# Reshaping a minibinder against a TF-B3 domain-containing protein

A phenylalanine projects from a long helix of our target, a TF-B3 domain-containing protein from Brassicaceae. The starting design, a 68-residue minibinder with three helices, gathers nonpolar side chains around its ring.

Target: MATSTIGAKRKRLTPEEEKKRREQDEVVTAAFALSHFMFLRDRIQAGKKKTIIKDDTEETLDLLLRWTSDPPKNLPEATTAVLGRCSKPIRKQLTMSDVKGDQNRLMLSKAQVDKNFMPLFEESDTQLGKEGTKVSVYGPDGKAHEMMFKMWNEKTPVLMSGWNTFVKEYKLSMYCDFLTVLMFRHKVTREICVAIDFTRHPVARQLSERISKIVFKGED

Starting binder: QNPKGLSPSFLKDYLQIANIFEDYIDGKVDDSLPEAIAKADAVMDKMTPNDRRFLRGLVDPLVADILS

Co-folded model of the target and the binder:
């Protein structure tokens, strides 16, 4: 026979009842935290799935191989006037994350940066891994923009602190715009500088890994 | 993931850290990932060792997913 209990009862808990209440609260709170972080991880994975459909067509591959075989465009006179020792260029297809500005940064391949840009750095160039280094970034019109070149988490090279303004200034679009990024020493001040140009191709999607490796010859 | 011994302040502290990463993921702040991690580390440094250990088990996989 069940005894009916009205919800107006207030009980003083025994020591054993208080222990069980605390243990239950700990389990419930832990479950909330676990669920919350799983939700954040699901959001990250969902964003990645939206980029699963990639361009793997032979038309795109042929187009981009022709582009990479052509001589690079001449730099603007304002840029050549300050051009000292330069790197080999890095080329990249702009991604949604590079353009939509949630992180205000251009992400570069660590392998390409290590191979092509790092030879310009000397031991006197301090704080690259933590604070980064201020750089003048010259656009395709020769206009200088101030940014920061930084190694996120010691693994991810980025240009930041001004990137969204650069994207807006030159009306850059994801997928169809392909960057050529050159690092150089300023002829007079010897400071690290960057020159960026872009080429628009009829590419509406992120490149497949196959095409990207062939065209950019980068180590992943 | 053993919930035993989580402090009464764990709810508030974990929410603070979850909000740091949510703001980063949603682009509501101009943080880099290292800056978001540093903010989260500052909160975790004030937590009990048991709370911090539990929360590390949640944060580290999230950071790995972002990086992958």
């Amino acid at each position: 026979m069940a005894t009916s209990t009205i919800g107006a009862k207030r009980k003083r808990l025994t020591p054993e009842e208080e222990k069980k209440r605390r243990e239950q609260d700990e389990v419930v709170t832990a479950a909330f935290a676990l669920s919350h972080f799983m939700f954040l991880r699901d959001r990250i994975q969902a964003g990645k799935k939206k980029t699963i459909i990639k361009d793997d067509t032979e038309e795109t591959l042929d187009l981009l191989l022709r582009w990479t075989s052509d001589p690079p465009k001449n730099l603007p006179e304002a840029t050549t006037a300050v051009l000292g020792r330069c790197s080999k260029p890095i080329r990249k297809q702009l991604t949604m994350s590079d353009v939509k500005g949630d992180q205000n940064r251009l992400m570069l391949s660590k392998a390409q940066v290590d191979k092509n840009f790092m030879p310009l750095f000397e031991e006197s160039d301090t704080q690259l891994g933590k604070e980064g280094t201020k750089v003048s970034v010259y656009g395709p019109d020769g206009k200088a923009h101030e940014m920061m070149f930084k190694m996120w988490n010691e693994k991810t090279p980025v240009l930041m602190s001004g990137w969204n303004t650069f994207v807006k200034e030159y009306k850059l679009s994801m997928y169809c715009d392909f960057l050529t990024v050159l690092m150089f020493r300023h002829k007079v001040t010897r400071e690290i500088c960057v020159a960026i140009d872009f080429t628009r191709h009829p590419v509406a999607r992120q490149l497949s890994e196959r095409i990207s490796k062939i065209v950019f010859k980068g180590e992943d | 993931q053993n919930p035993k011994g989580l402090s009464p302040s764990f709810l508030k502290d974990y929410l603070q850290i979850a909000n740091i990463f949510e703001d980063y993921i949603d682009g509501k702040v101009d943080d880099s990932l290292p800056e978001a991690i540093a903010k989260a580390d500052a909160v975790m440094d004030k937590m009990t060792p048991n709370d911090r250990r539990f929360l590390r088990g949640l944060v580290d996989p999230l950071v790995a997913d972002i990086l992958s």

All structures and binding changes here are computed predictions, not measurements. Each variant is built on the baseline, the best design so far, and mutations are always in the binder.

## Ala18 to Met, Tyr24 to Phe, Asp30 to Ala, Leu33 to Ala

Ala18, in helix 1, grazes target His36, Phe37 and Leu40, while the other three have no lasting contact. Carrying these mutations, the modelled complex appears far less stable than the baseline. The binder has no reliable placement, so contacts cannot explain the loss.

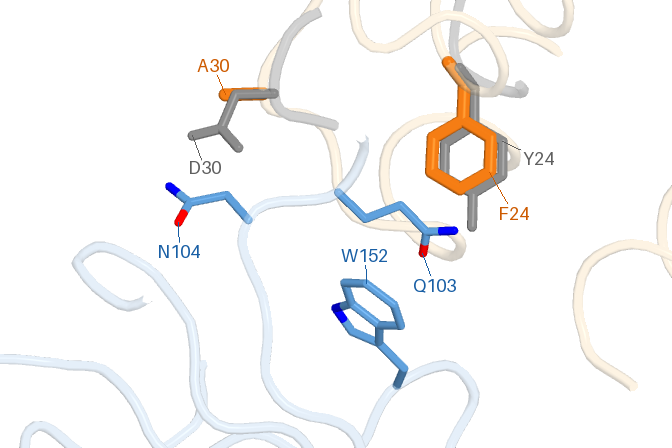
Asp30 to Ala and Tyr24 to Phe, overlaid on the earlier pose near target Gln103, Asn104 and Trp152, with old side chains gray, new ones orange and target residues blue. Dashes in these pictures mark polar contacts in a single prediction; the description keeps to bonds found in a majority of the models.

## Tyr14 to Ser, Leu15 to Asn, Tyr24 to Trp, Leu55 to Gln

Of these four, only Tyr14 in helix 1 engages the target, at Phe32, Ala33, His36 and Phe37. With these mutations, the binder is predicted to rank above the baseline, and all four carry forward.

Ser14 only brushes the target helix, while Asn15 grazes its His36. Trp24 rests against target Lys49 with a backbone hydrogen bond, and binder Gln55 and Ile17 meet target Phe37. Removing the bulky Tyr14 may let the helices settle differently, though no mutation can be credited alone.

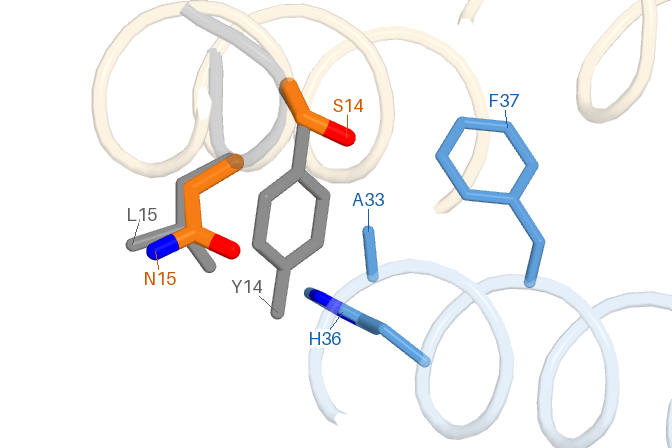
Tyr14 to Ser and Leu15 to Asn near target Ala33, His36 and Phe37, with the old binder overlaid on the new pose.

## Ala18 to Gly, Glu22 to Ser

In helix 1, Ala18 now lies against target His36 and Phe37, and Glu22 against target Leu40. Engineered into the baseline, the pair tightens predicted binding and is kept.

Gly18 only skims the surface, Ser22 hydrogen-bonds to target Arg43, and binder Ile25 gains contact with that arginine. Smaller side chains plausibly allow a closer fit between the helices.

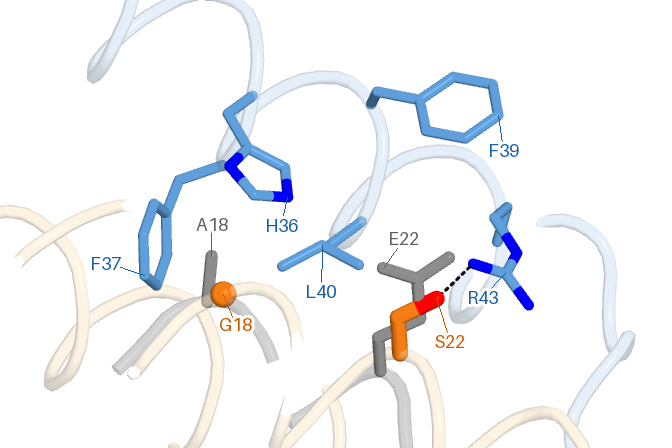
Glu22 to Ser and Ala18 to Gly beside target His36, Phe37, Leu40 and Arg43.

## Ala38 to Asn, Asp45 to Gly

Helix 2, absent from the starting interface, now faces the target's strands. Ala38 touches target Met107 and Thr156, while Asp45 forms a salt bridge with target Lys150 and contacts Trp152 and Asn153. Our model suggests that these mutations greatly hinder recognition.

No dependable arrangement emerges. Asparagine may crowd a space sized for alanine, while glycine removes a charge and tends to weaken helices.

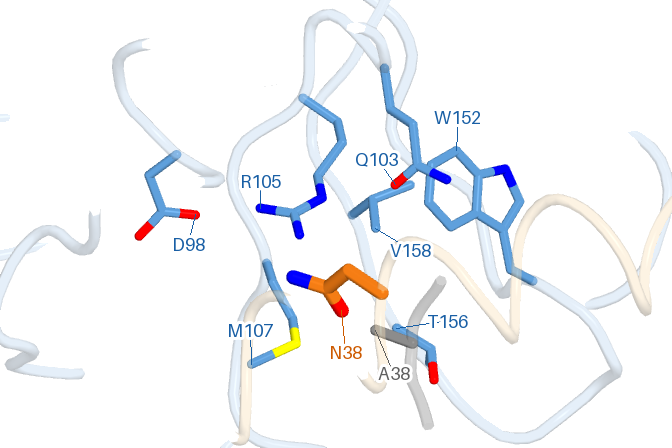
Ala38 to Asn, overlaid on the earlier pose near target Met107, Trp152 and Thr156.

## Asp26 to Tyr, Asp65 to Gln

Asp26 in helix 1 and Asp65 in helix 3 form salt bridges with target Arg43 and Arg41, respectively. Replacing both is expected to impair binding severely. The binder's position becomes uncertain, but neutral side chains presumably complement these arginines less well.

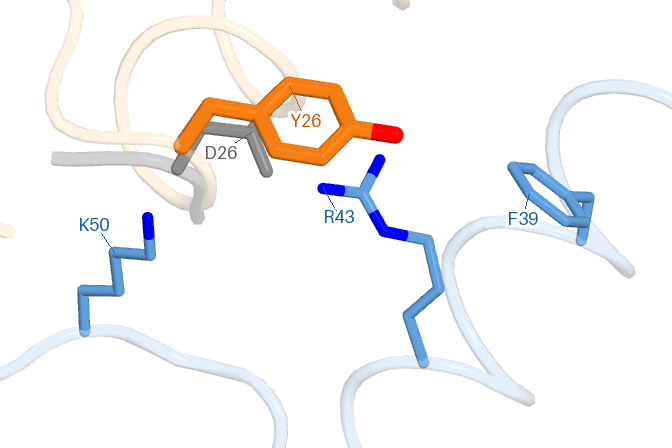
Asp26 to Tyr, overlaid on the earlier pose near target Phe39, Arg43 and Lys50.

## Ser14 to Glu, Asn15 to Ser, Asp41 to Asn, Leu67 to Glu

Ser14 makes faint contact, Leu67 nothing steady, and Asn15 hydrogen-bonds to target His36. Asp41, in helix 2, hydrogen-bonds to target Asn153 and Thr156 and pairs with Lys155. Carrying these mutations, the computed complex appears much less stable.

Its geometry is unresolved. Losing the charge of Asp41 is one possible cause, and placing Glu14 by a nonpolar patch is another.

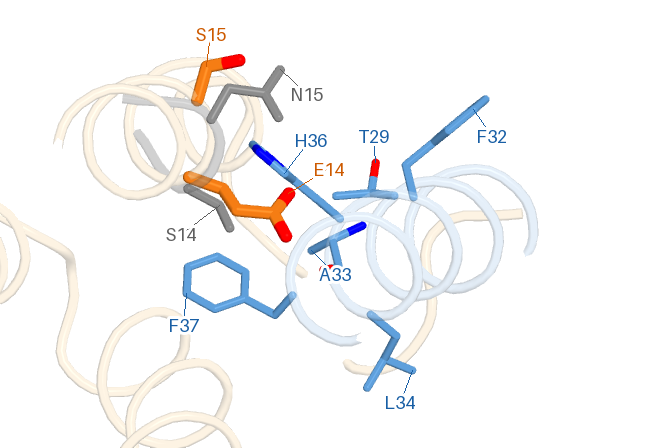
Ser14 to Glu and Asn15 to Ser, overlaid on the earlier pose near target Ala33, His36 and Phe37.

## Leu6 to Lys, Asp41 to Ser

Leu6, in the opening loop, covers target Ala30, and Asp41 holds the polar network just described. With this pair, the binder likely ranks far below the baseline in predicted affinity.

The model cannot place it convincingly. Lysine may suit the nonpolar contact poorly, and serine may be too short to sustain the network.

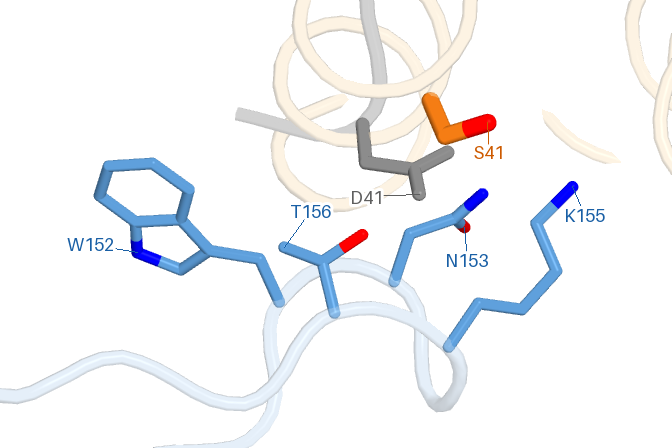
Asp41 to Ser, overlaid on the earlier pose near target Trp152, Asn153, Lys155 and Thr156.

## Pro61 to Asp, Asp65 to Glu

In helix 3, Pro61 leans on target Arg41, while Asp65 pairs with that arginine and hydrogen-bonds to target Gln45. Introduced into the baseline, these mutations loosen predicted binding.

Asp61 finds no partner. Glu65 keeps the salt bridge and adds another to target Lys48, but the binder shifts, and its Trp24 and Ile25 lose their bonds to target Lys49 and Lys50. The new contacts apparently do not repay those losses.

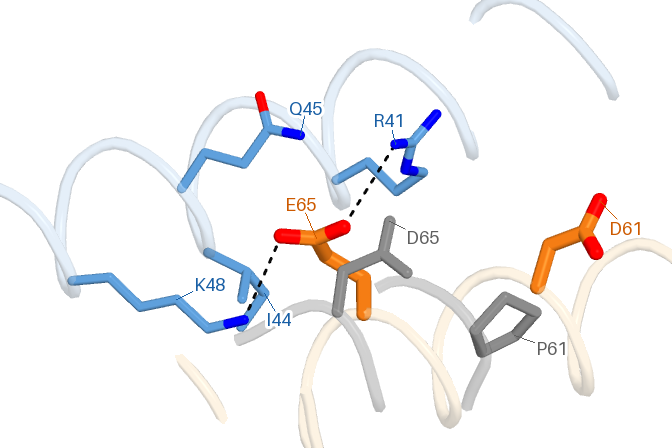
Asp65 to Glu and Pro61 to Asp beside target Arg41, Ile44, Gln45 and Lys48.

## Asp41 to Thr, Asp45 to Tyr, Gln55 to Val, Ile66 to Trp

The aspartates pair with target Lys155 and Lys150, Gln55 brushes target Phe37, and Ile66 touches target Ile44. Our model suggests that this set strongly hinders recognition. No trustworthy binding geometry remains, and the lost acids are plausible, though unproven, culprits.

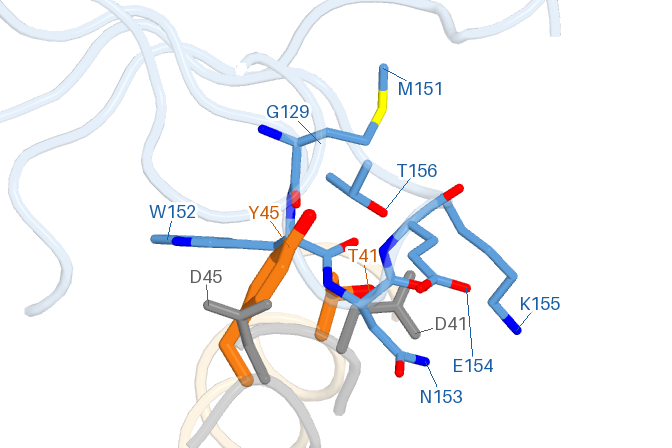
Asp41 to Thr and Asp45 to Tyr, overlaid on the earlier pose near target Trp152, Asn153 and Lys155.

## Arg56 to Pro, Leu62 to Lys

Arg56 bonds to target Asn153 and Glu154, while Leu62 nestles among target Phe37, Leu40 and Arg41. These mutations are predicted to impair binding sharply.

The binder finds no clear position. Proline may distort helix 3, and lysine brings a positive charge into a largely nonpolar site beside an arginine.

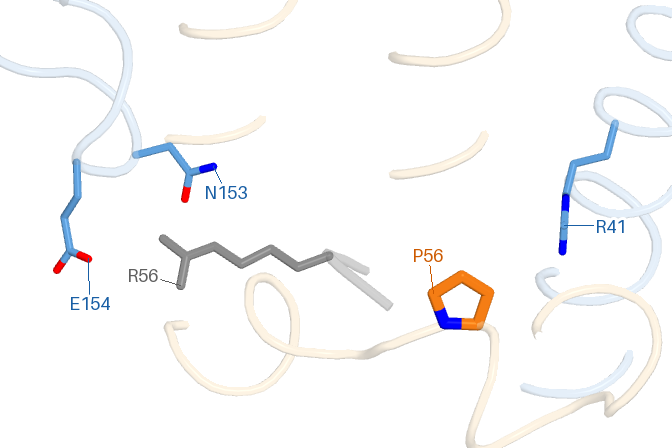
Arg56 to Pro, overlaid on the earlier pose near target Arg41, Asn153 and Glu154.

## Leu6 to Tyr, Asp30 to Trp

Leu6 contacts target Ala30. Asp30, in the loop after helix 1, touches target Met96 and hydrogen-bonds with Tyr175 and Gln206. Carrying both aromatics, the modelled complex appears far less stable. Its arrangement is uncertain, but either ring could be too bulky for its site.

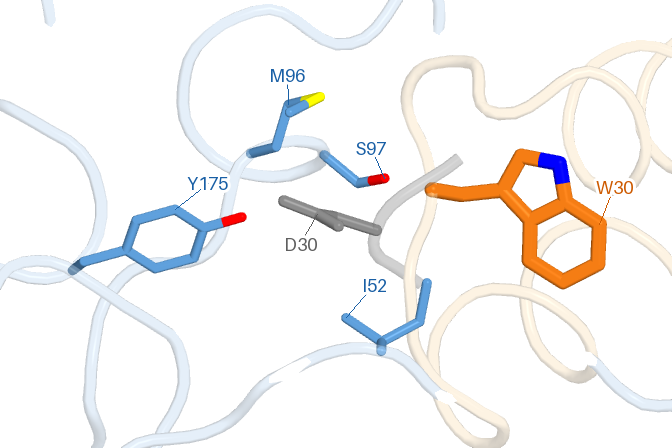
Asp30 to Trp, overlaid on the earlier pose near target Ile52, Met96, Ser97 and Tyr175.

## Trp24 to Tyr, Ala42 to Lys

Trp24 holds target Lys49, and Ala42 in helix 2 sits against target Trp152. With these mutations, the binder is expected to rank below the baseline.

Neither new residue keeps a steady contact, and the shifted binder loses the backbone bond from its Ile25 to target Lys50. Tryptophan's larger ring may help hold this target loop, while lysine may fit poorly against Trp152.

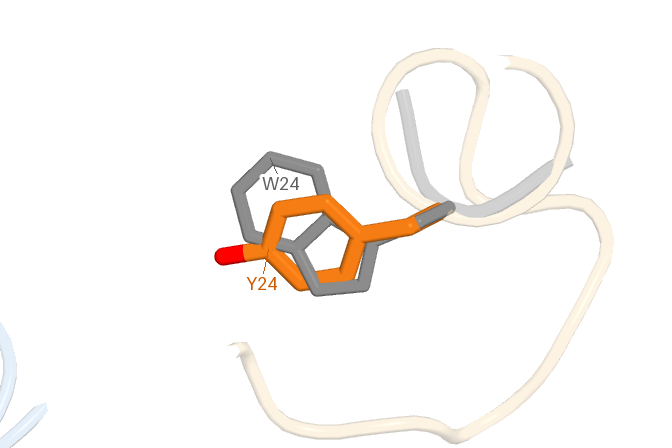
Trp24 to Tyr, with the old binder overlaid on the new pose and no target residue near enough to draw.

## Ser32 to Leu, Ala42 to Tyr

The loop residue Ser32 grazes target Gln206, and Ala42 meets target Trp152. Engineered into the baseline, these mutations greatly loosen predicted binding.

Tyr42 still touches that tryptophan, but Leu32 now meets target Phe37, and the binder's opening loop loses target Glu26, Val27 and Ala30. The added bulk seems to favor a different, poorer orientation.

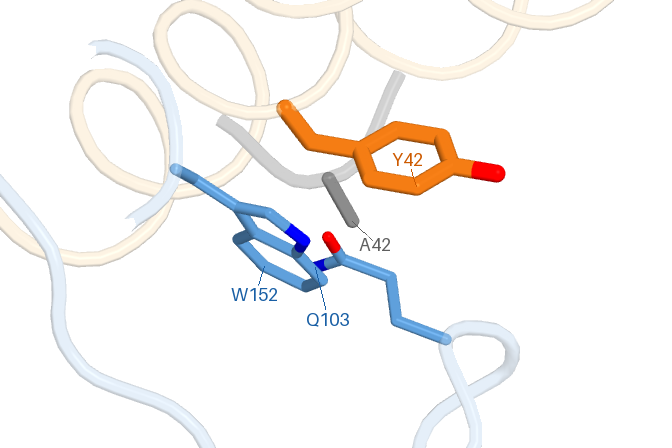
Ala42 to Tyr beside target Gln103 and Trp152.

## Pro3 to Phe, Ile25 to Leu

Pro3 lies over target Glu26, Val27 and Ala30. Ile25 contacts target Arg43 and Ile44, and its backbone bonds to that of target Lys50. Our model suggests that the pair severely hinders recognition.

Most of these contacts survive, but Phe3 loses target Glu26 and Leu25 loses the backbone bond. Isoleucine's shape may help position the backbone, although these modest changes hardly explain so large a drop.

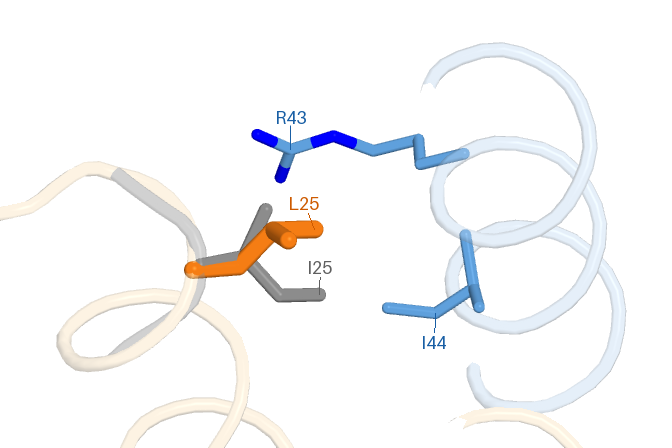
Ile25 to Leu near target Arg43 and Ile44, with the old binder overlaid on the new pose.

## Ile25 to Leu, Asp65 to Glu

Ile25 supplies the backbone bond to target Lys50, and Asp65 engages target Arg41 and Gln45. The two mutations are predicted to impair binding.

Leu25 again lacks that bond. Glu65 again reaches target Lys48 as the binder shifts and Trp24 releases target Lys49. The repeated pattern suggests that even conservative swaps can disturb the fit at this loop.

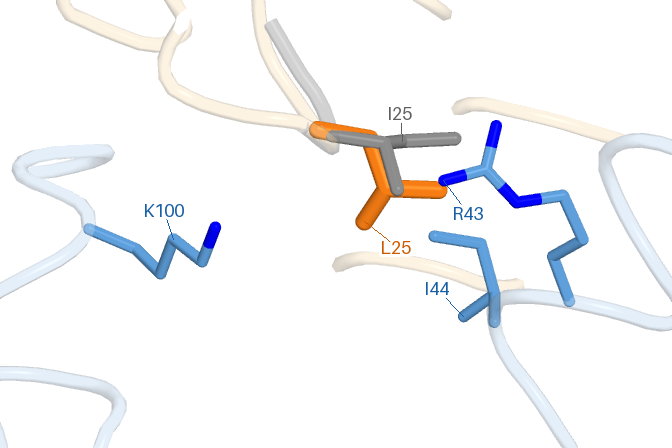
Ile25 to Leu near target Arg43, Ile44 and Lys100, with the old binder overlaid on the new pose.

## Arg56 to Glu, Pro61 to Trp

In helix 3, Arg56 bonds to target Asn153 and Glu154, and Pro61 touches only target Arg41. Carrying these mutations, the modelled complex appears more stable, and this variant becomes the baseline.

Trp61 spreads across target Phe37, Met38 and Arg41, and Glu56 pairs with target Lys155. Binder Asp41 and Asp65 lose their salt bridges but stay in contact. Broader nonpolar burial, the new charge pair and removal of a helical proline could each contribute.

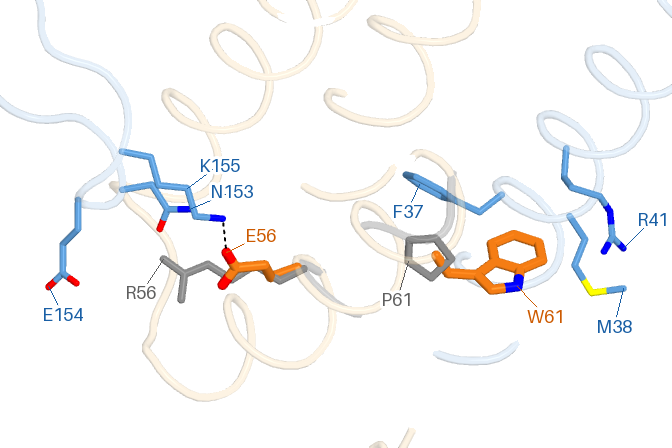
Pro61 to Trp and Arg56 to Glu beside target Phe37, Met38, Arg41 and Lys155.

## Glu56 to Arg, Trp61 to Asp

Glu56 pairs with target Lys155, and Trp61 covers target Phe37, Met38 and Arg41. With these mutations, the binder is predicted to rank far below the baseline.

Arg56 only brushes target Asn153, while Asp61 and Asp65 both form salt bridges with target Arg41. These apparently cannot replace the aromatic cover and the pairing with the lysine.

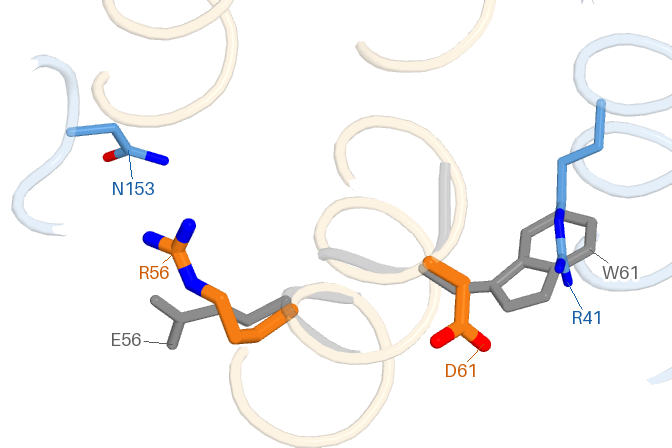
Trp61 to Asp and Glu56 to Arg near target Arg41 and Asn153, with the old binder overlaid on the new pose.

## Ser22 to Glu, Trp24 to Tyr, Asp30 to Asn, Asp31 to Glu

In order, these residues hydrogen-bond with target Arg43, Lys49, Tyr175 and Ser97. Built into the baseline, the mutations greatly loosen predicted binding.

Glu22 forms a salt bridge with target Arg43, but the binder shifts and the other three positions lose contact. Their combined hold on the target probably outweighs the new charge pair.

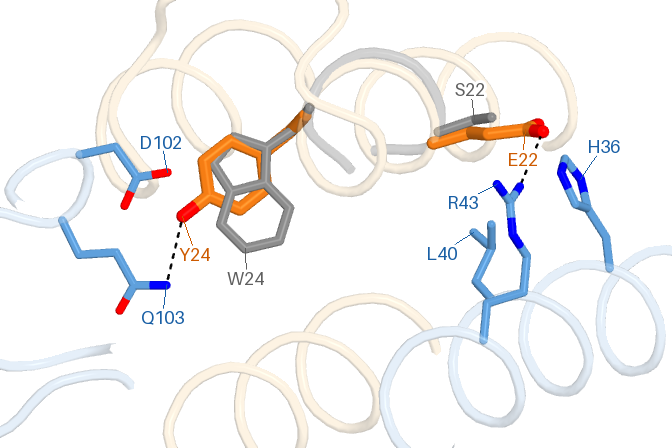
Ser22 to Glu and Trp24 to Tyr near target His36, Leu40 and Arg43, with the old binder overlaid on the new pose.

## The final design

The best design is the variant that introduces Arg56 to Glu and Pro61 to Trp. It also inherits Tyr14 to Ser, Leu15 to Asn, Ala18 to Gly, Glu22 to Ser, Tyr24 to Trp and Leu55 to Gln, and is predicted to bind far better than the start.

Final binder: QNPKGLSPSFLKDSNQIGNIFSDWIDGKVDDSLPEAIAKADAVMDKMTPNDRRFQEGLVDWLVADILS

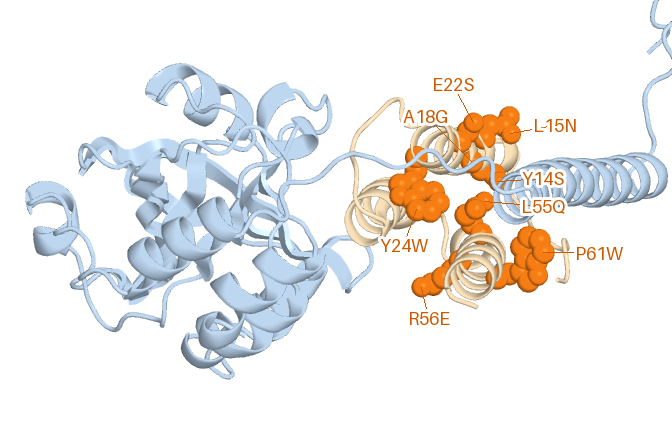
The final complex, with the target pale blue, the binder pale orange and side chains that differ from the start as orange spheres.

## What this target wants from a binder

Along the target's long helix, the predictions favor nonpolar cover. Binder Leu58, Val59, Trp61 and Leu62 surround target Phe37, while binder Pro3, Leu6 and Phe10 cover the preceding turns. Small residues suit binder positions 14, 18 and 22, with Ser22 and Asp26 as polar partners for target Arg43. Binder Trp24 and Ile25 secure the target loop at Lys49 and Lys50.

Around the target's strands, the predictions favor acids and small side chains. Binder Asp45 and Glu56 meet target Lys150 and Lys155, binder Asp30 and Asp41 supply hydrogen bonds, and binder Ala38 and Ala42 fit against target Met107 and Trp152.

Because the mutations come in groups, the cautions are inferences. The predictions argue against removing those acids, enlarging those alanines, putting charge at binder positions 6, 61 or 62, and assuming that Ile25 to Leu or Asp65 to Glu is harmless. They favor a new salt bridge only when the surrounding fit survives.